# Shaping a helical minibinder against a LytTR domain

The target is a LytTR family DNA-binding domain-containing protein from Cellulosimicrobium. The site lies across its β-strands and neighbouring loops, where exposed hydrophobic side chains sit among glutamines and charged residues.

Target sequence: PATDAAAPSASAAAPPPVAGDPAGGAAPADETLVVTVGTTTRLVRRSAVRWVQAQGDYSRLVTDTEQFLVREPLSDLEERWAPAGFLRVHRSYLVDRAAVTAARFGGAQPALVVAGHEVPVSRRMVPGVREALLGPHRGAP

Starting minibinder, 64 residues: MSEFERKLRFLIRDIIFYLQVIIEVIKRAIETGDYEAARREVRSNLEKIEELLKQLRELLERAQ

The predicted pose of the binder on its target:
């Protein structure tokens, strides 16, 4: 029984944060991904991820300060994270809607600004992305 | 910060990302024995890195 779980070396049974979520009432529970970088195990919370880029069999998770590589298909992340507000904007990109600070839908290369980075938007997805981000009656407080 | 510093930071981050993919692809090839697919993926990521290194050189040559 040397290797118990893939948990951290400390007592592993620490549960995810319990329902202490302050706002939103119906917000989905946060998710933690376990990512190994060299000899270090990192815990990456979904709520810290601003955008995701698919590359081959891997996905790049980008936060405000770091990036991580996971072996997860973008479609799986899209399905799991849609309730948390993640939006597929390109065949290779998924973004947290709340992290979008600017959008350019006109011109030859539509894009969003997410965490200071330009993320491309597929032309065929522009109408749906525009509605999801800018529709006045959708989610307006 | 400055536009130069922002571009530099993004270029370095992207280069690091594609290198990380190469490392993981090679690790999996060793574990699975599937070197054909690994060769193609490594080549694809190397091409991305080569383009980014070109952009990095151009950025540094314009810097004052």
């Amino acid at each position: 029984p040397a290797t118990d779980a893939a948990a951290p070396s400390a007592s592993a049974a620490a549960p995810p944060p319990v329902a202490g979520d302050p706002a939103g009432g119906a917000a989905p529970a946060d998710e933690t991904l376990v990512v190994t970088v060299g000899t270090t195990t990192r815990l990456v919370r979904r709520s810290a991820v601003r955008w995701v880029q698919a590359q081959g069999d891997y996905s790049r998770l980008v936060t405000d300060t770091e990036q991580f590589l996971v072996r997860e298909p973008l479609s799986d992340l899209e399905e799991r994270w849609a309730p948390a507000g993640f939006l597929r904007v390109h065949r290779s990109y998924l973004v947290d809607r709340a992290a979008v600070t600017a959008a350019r839908f006109g011109g030859a290369q539509p894009a969003l600004v997410v965490a200071g980075h330009e993320v491309p938007v597929s032309r065929r997805m522009v109408p749906g992305v525009r509605e999801a981000l800018l529709g006045p009656h959708r989610g307006a407080p | 910060m400055s536009e130069f510093e922002r571009k530099l930071r993004f270029l370095i981050r992207d280069i690091i990302f594609y290198l990380q993919v190469i490392i993981e692809v090679i690790k999996r090839a060793i574990e699975t024995g599937d070197y054909e697919a690994a060769r193609r993926e490594v080549r694809s990521n190397l091409e991305k890195i080569e383009e980014l290194l070109k952009q990095l050189r151009e950025l540094l040559e314009r810097a004052q």

All structures and binding outcomes here are computational estimates, and none has been measured.

The binder's first helix supplies most of the starting interface. Its Phe17 and Val21 rest on target Gln55 and Leu69, while its Asp14 forms a salt bridge with target Arg60. From the second helix, Asn45 hydrogen-bonds to target Gln55.

Each variant is made from the best design so far, called the reference, and compared with it. Residues belong to the binder unless marked as the target's.

## The first helix and the surface around target Arg60

Per the model, Asp14Asn + Phe17Trp + Glu24Ile + Glu41Lys probably lowers affinity sharply. The variant has no reliable binding position, so its new contacts are unknown. Asparagine lacks the charge that pairs with target Arg60, and tryptophan may be too large for the space Phe17 fills, but the effects cannot be separated.

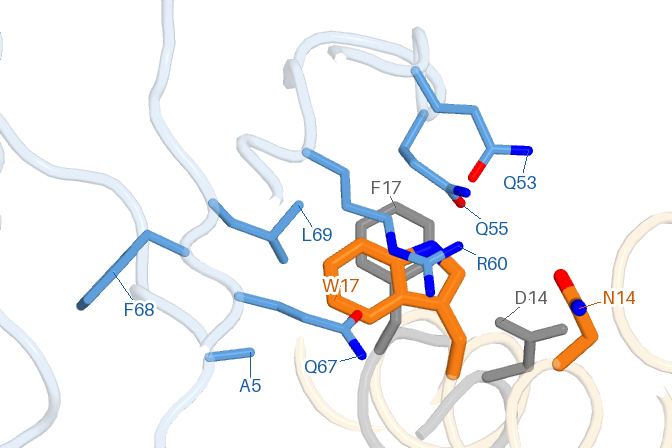
Phe17Trp and Asp14Asn near target Gln55, Arg60 and Leu69, with old side chains in gray, new ones in orange and target residues in blue. The close-ups each come from a single predicted structure, whose polar contacts are dashed; only those that persist from model to model count as bonds in the text.

If Arg13Tyr + Tyr18Asp is applied, binding is expected to go down. Tyr13 removes a positive charge beside target Arg60, but only grazes target Gln67, losing the packing and backbone hydrogen bond there. Asp18 trades aromatic packing on target Gln55 for a hydrogen bond. The lost packing may outweigh both gains.

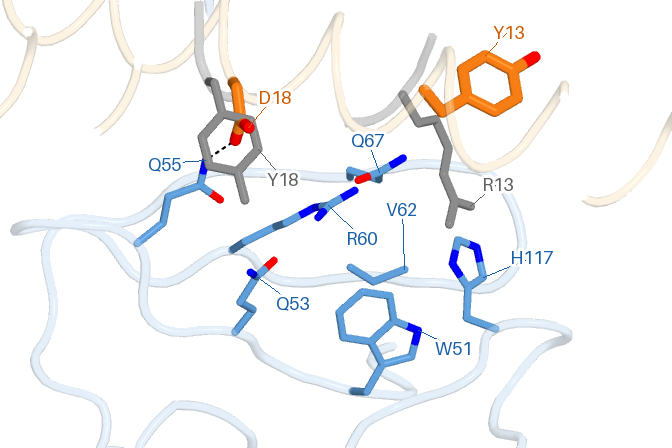
Arg13Tyr and Tyr18Asp with target Gln55, Arg60 and Gln67.

Asp14Tyr against the reference: predicted to be far weaker. The binder can no longer be placed with confidence. This lone mutation replaces a small acid with a bulky neutral ring, suggesting that the salt bridge to target Arg60, the compact fit, or both are important.

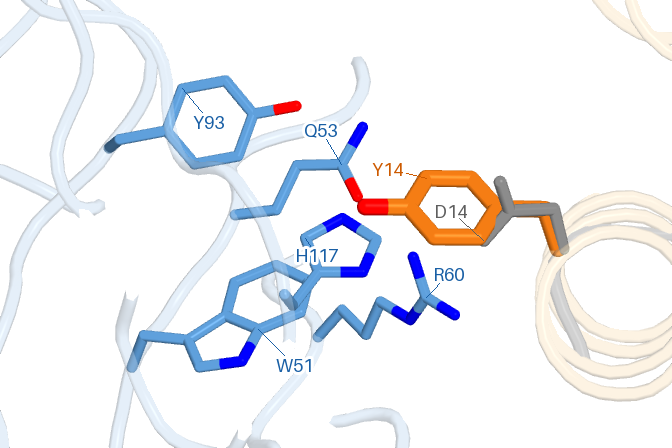
Asp14Tyr laid onto the reference pose, near target Gln53, Arg60 and Tyr93.

## The flanks and the central patch

Introducing Phe10Trp + Glu41Phe leaves predicted affinity about unchanged. Trp10 keeps contact with target His117 and exchanges target Gly116 for target Trp51 and Val62. Phe41 removes an acid near target Asp57 and lies against target Gln55 and Gly56. Extra aromatic surface on these flanks seems to bring no net benefit, and neither mutation is kept.

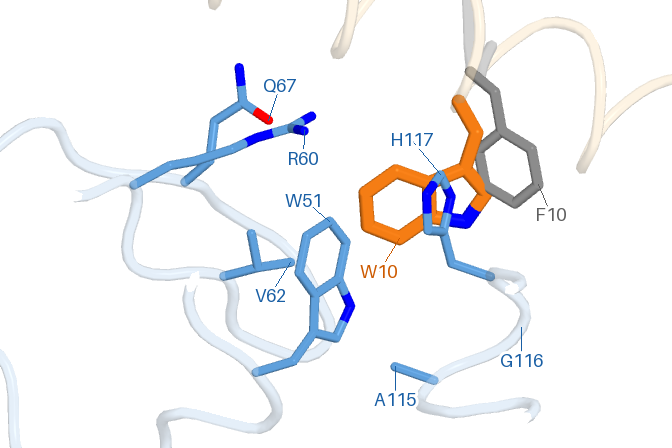
Phe10Trp beside target Trp51, Val62 and His117.

Carrying Phe17Tyr + Val21Ala + Arg28Gln + Asn45Phe, the modelled complex appears much less stable than the reference. No dependable arrangement emerges. All the replaced residues except Arg28 contact target Gln55, so adding a hydroxyl, shortening a hydrophobic side chain and removing a hydrogen-bonding amide may together spoil the fit around it.

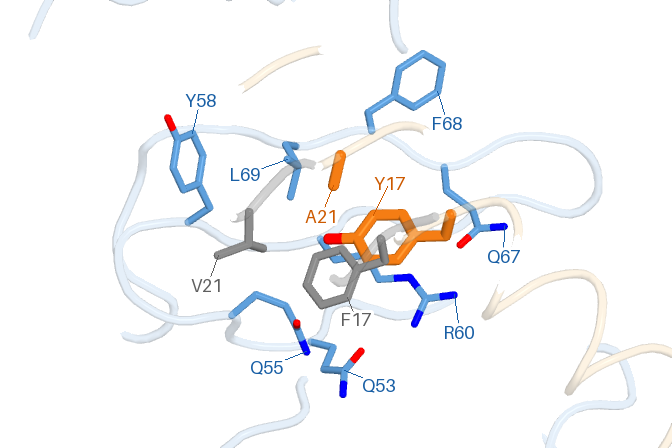
Phe17Tyr and Val21Ala with target Gln55, Arg60 and Leu69.

With Phe10Met + Glu41Met, the binder is predicted to rank alongside the reference, which stays in place. Met10 touches target His117, Met41 meets target Gln55 and Gly56, and Arg13 gains a hydrogen bond to the backbone of target Glu66. Flexible chains fare much like rings here, suggesting that both positions are tolerant.

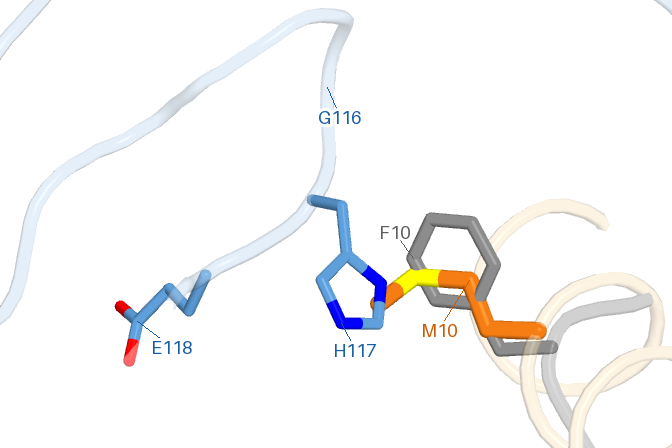
Phe10Met beside target Gly116, His117 and Glu118.

The model suggests that Phe10Leu + Phe17Glu + Arg28Glu + Glu41Asp greatly lowers affinity. It finds no convincing way to seat this variant. Acids might seem suited to the nearby target Arg60 and Arg71, but Glu17 would put a charge where a ring covers target Leu69, a plausible cost among these changes.

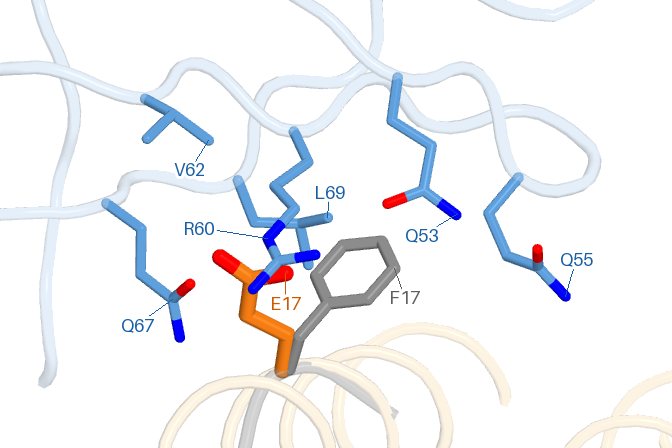
Phe17Glu overlaid on the reference pose, with target Gln55, Arg60 and Leu69.

## Along the first helix, from target Gln67 to target Tyr58

If Arg13Glu + Glu24Ala is applied, binding is expected to go up. Glu13 keeps the backbone hydrogen bond with target Gln67 and removes the like-charge pairing with target Arg60. The small Ala24 still touches target Tyr58, and Val25 now reaches that ring too. Less repulsion and a closer fit may both contribute. This variant becomes the reference.

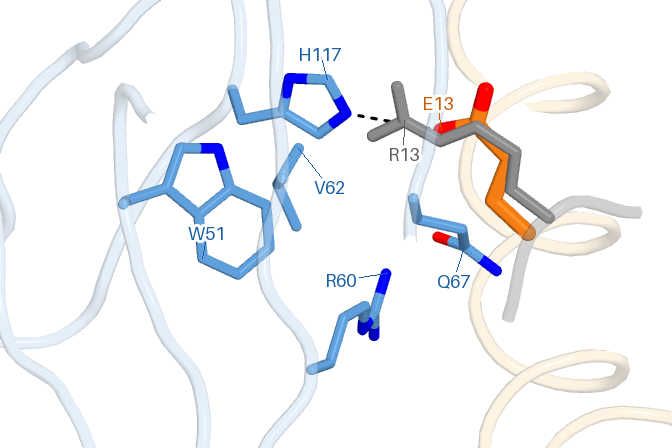
Arg13Glu near target Arg60 and Gln67.

Arg9His against the new reference: computed to be weaker. Neither side chain holds a lasting contact with the target. Elsewhere, Val21 loses its packing on target Tyr58, as does Asn45 on target Gln55. The effect may be indirect, and the contacts do not reveal how it arises.

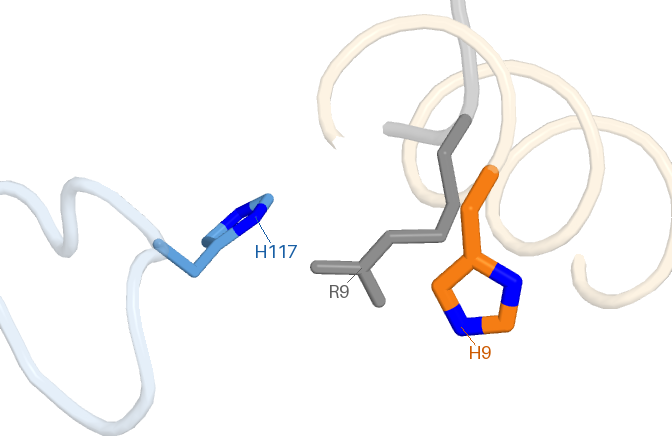
Arg9His shown with target His117.

Introducing Phe10Arg + Ile16Arg + Ala24Asn + Arg28Trp decreases predicted affinity steeply. The bound geometry is too uncertain to read. The new arginines could bring positive charge back toward target Arg60, while Asn24 puts a larger, polar group where alanine meets target Tyr58.

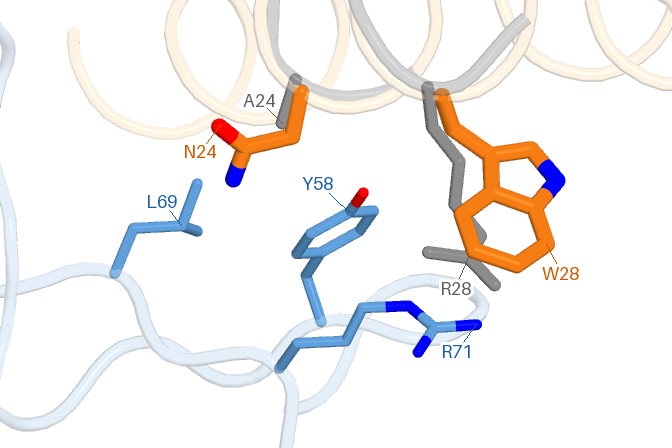
Arg28Trp and Ala24Asn placed on the reference pose, near target Tyr58, Leu69 and Arg71.

Carrying Glu13Asp + Ile16Met + Tyr18Phe + Ala24Leu, the complex appears far less stable in the model. Asp13 and Met16 stay by target Gln67, but Phe18 lacks the hydroxyl and loses the hydrogen bond to target Gln53. Leu24 touches target Tyr58 while Val21 and Val25 leave it, and Arg28 comes off target Arg71. The larger leucine may prop this end of the helix away.

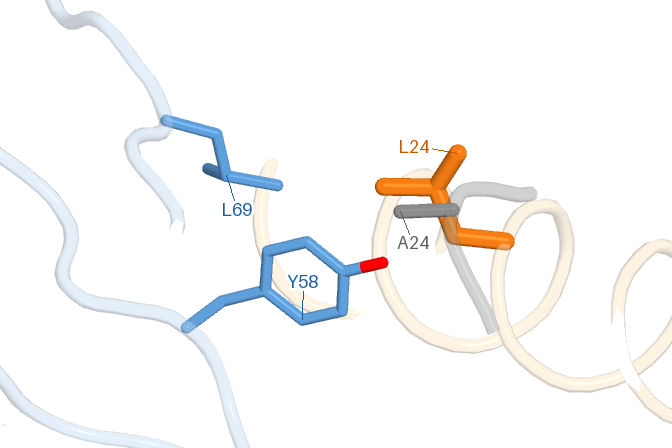
Ala24Leu beside target Tyr58 and Leu69.

With Arg6Val + Phe17His + Gln20Arg + Val25Ile, the binder likely ranks far below the reference in predicted affinity. Its placement is unresolved. In the reference, Phe17 spreads over target Gln53, Gln55, Arg60 and Leu69, and a smaller, more polar histidine may cover them poorly, though the other mutations could share the blame.

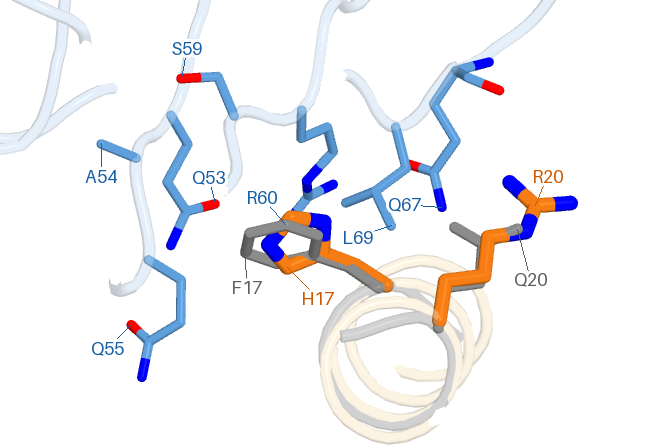
Phe17His and Gln20Arg laid onto the reference pose, with target Gln55, Arg60, Gln67 and Leu69.

## The second helix and the rim

Per the model, Asn45Thr probably boosts affinity. Like asparagine, threonine both hydrogen-bonds to target Gln55 and rests against it. The differences lie elsewhere: Glu13 exchanges its bond with target Gln67 for a salt bridge to target Arg60, and Phe17 reaches target Ala54. The shorter, branched side chain may let the whole binder settle differently. Thr45 is carried forward.

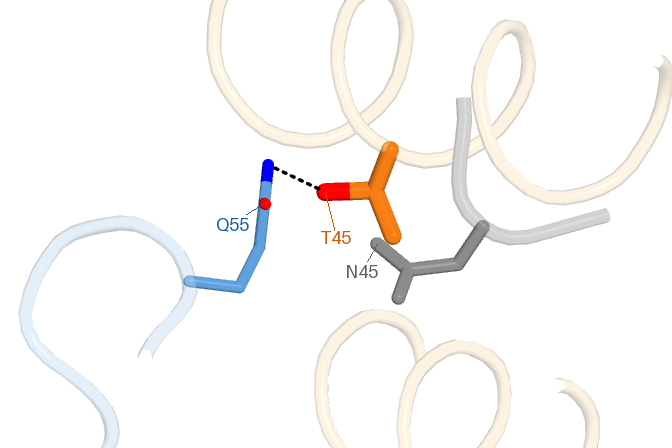
Asn45Thr next to target Gln55.

If Phe10Gln + Gln20Leu + Ala37Lys + Glu41Asp is applied, binding is predicted to rise. Gln10 replaces packing on target His117 with a hydrogen bond to the backbone of target Glu118. Lys37 forms a salt bridge with target Asp57, where alanine had no stable contact. Leu20 only brushes target Leu69, and Asp41 sits near the like charge of target Asp57. The new polar pairings plausibly drive the gain, though none is isolated here. The whole set enters the reference.

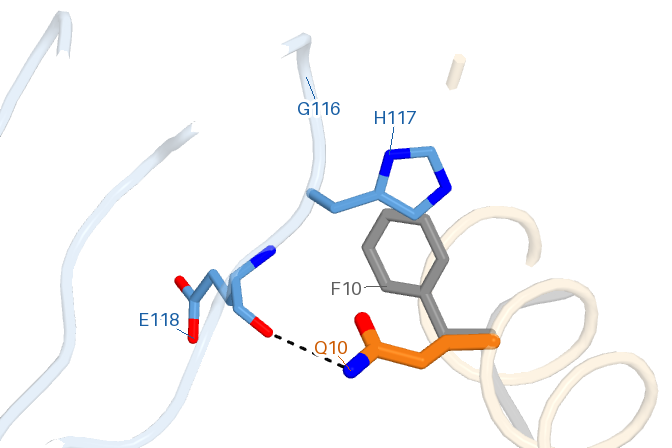
Phe10Gln with target Gly116, His117 and Glu118.

## Target Leu69 and the surrounding surface

Val21Ile against this reference: predicted to be much weaker. Isoleucine keeps the contacts with target Gln55 and Tyr58 and adds target Leu69. However, Gln10 loses its bond to target Glu118, Glu13 slips from target Arg60 back to target Gln67, and Phe17 leaves target Ala54. One extra carbon in a snug spot seems enough to shift the helix.

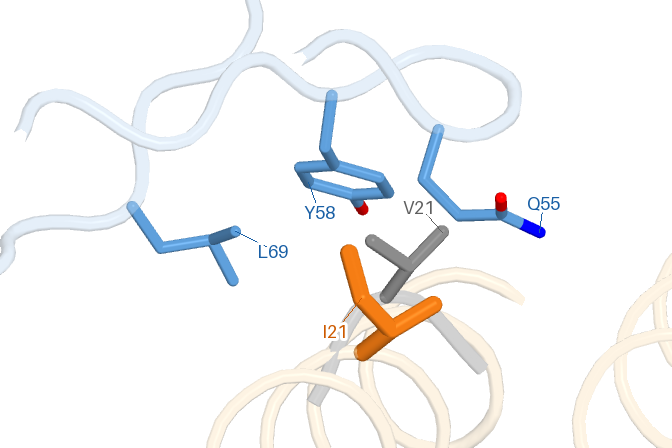
Val21Ile among target Gln55, Tyr58 and Leu69.

Introducing Glu13Asp + Phe17Asn cuts computed affinity severely. No trustworthy bound structure results. Aspartate has less reach toward target Arg60, and asparagine offers little of the broad hydrophobic face of Phe17, so both mutations may weaken the centre of the interface.

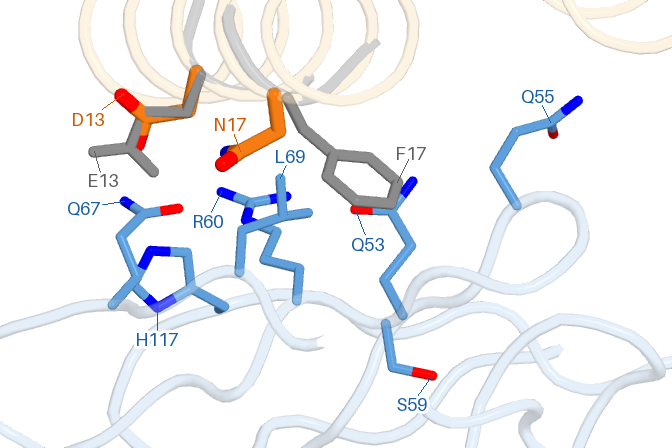
Phe17Asn and Glu13Asp overlaid on the reference pose, near target Gln55, Arg60 and Leu69.

Carrying Arg9Lys + Glu13Asp + Leu20Met + Ala24Glu, the modelled complex appears less stable than the reference. Lys9 stays clear of the target, and Met20 and Glu24 gain packing on target Leu69. Yet Asp13 loses the salt bridge to target Arg60, and position 24 loses its backbone hydrogen bond with target Tyr58. The added packing apparently fails to compensate.

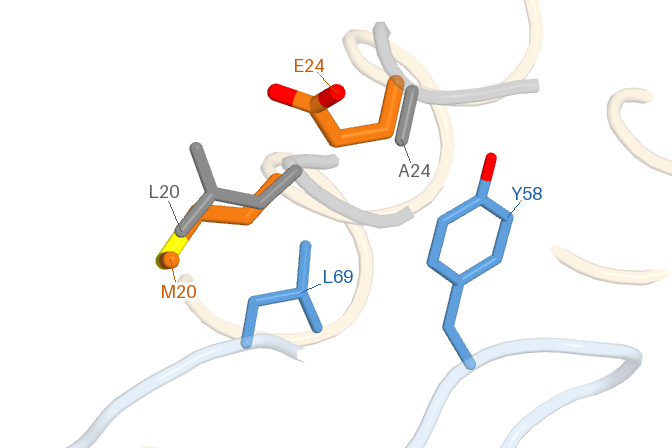
Ala24Glu and Leu20Met beside target Tyr58 and Leu69.

## The ends of the site, at target His117 and Arg71

With Gln10Ala, the binder is expected to rank alongside the reference, so Gln10 stays. Alanine merely skims target His117, giving up the hydrogen bond to target Glu118, and the salt bridge from Glu13 to target Arg60 also disappears. Neither bond therefore seems essential, which cautions against explaining earlier outcomes by them alone.

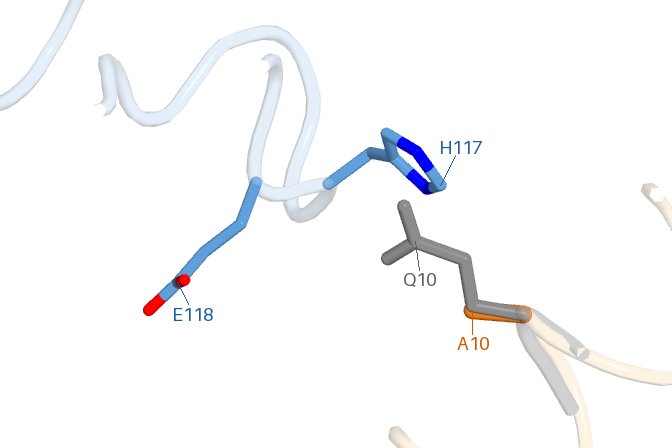
Gln10Ala near target His117 and Glu118.

According to the model, Gln10Arg + Glu13Tyr + Val21Ile + Arg28Tyr probably lowers affinity by a wide margin. Arg10 loses the bond to target Glu118, Tyr13 leaves target Arg60 for target His117, and Tyr28 lies against target Arg71. Ile21 again reaches target Leu69, while Thr45 loses packing on target Gln55. Because Val21Ile is very costly alone, it could explain much of this decline.

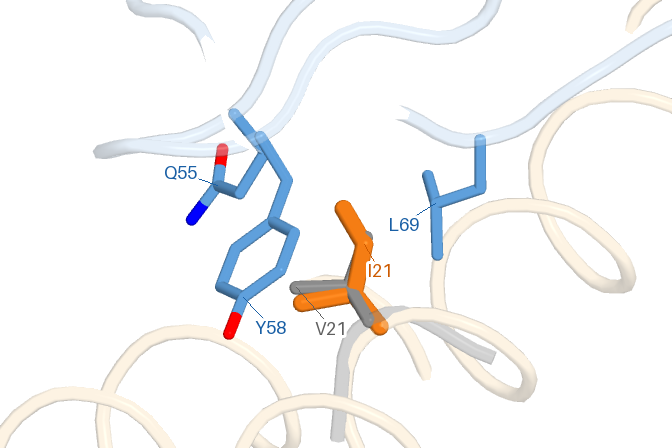
Val21Ile in this combination, with target Gln55, Tyr58 and Leu69.

## The whole interface

The best design carries Phe10Gln + Arg13Glu + Gln20Leu + Glu24Ala + Ala37Lys + Glu41Asp + Asn45Thr. It is predicted to bind far better than the starting minibinder, and its interface is modelled with confidence.

Final sequence: MSEFERKLRQLIEDIIFYLLVIIAVIKRAIETGDYEKARRDVRSTLEKIEELLKQLRELLERAQ

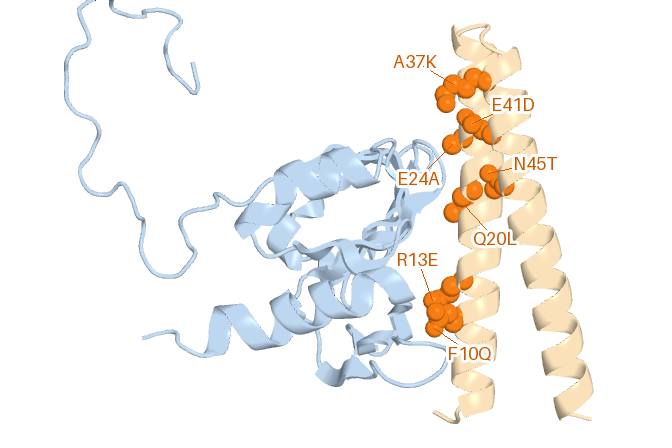
The final complex, with the target in pale blue, the binder in pale orange and side chains that differ from the start as orange spheres.

The predictions favor a closely fitted hydrophobic centre. Phenylalanine at position 17 covers the surface around target Gln55, Arg60 and Leu69, and every variant replacing it fares far worse, although none changes it alone. Valine at 21, alanine at 24 and valine at 25 fit against target Tyr58, while tyrosine at 18 provides both packing and a hydrogen bond to target Gln53.

Around that centre, they favor polar partners matched to the target: aspartate at 14 and glutamate at 13 facing target Arg60, threonine at 45 against target Gln55, and lysine at 37 near target Asp57. Single mutations support the choices at 14 and 45, whereas those at 13 and 37 rest on combinations. Positions 10 and 41 accept varied side chains.

The predictions argue against extra bulk at 21 and probably at 24, against losing the acid at 14 or the phenylalanine at 17, and tentatively against shortening Glu13. Even Arg9, which makes no lasting target contact, is better left than changed to histidine. On this surface, an added contact appears worthwhile only if the rest of the helix stays seated.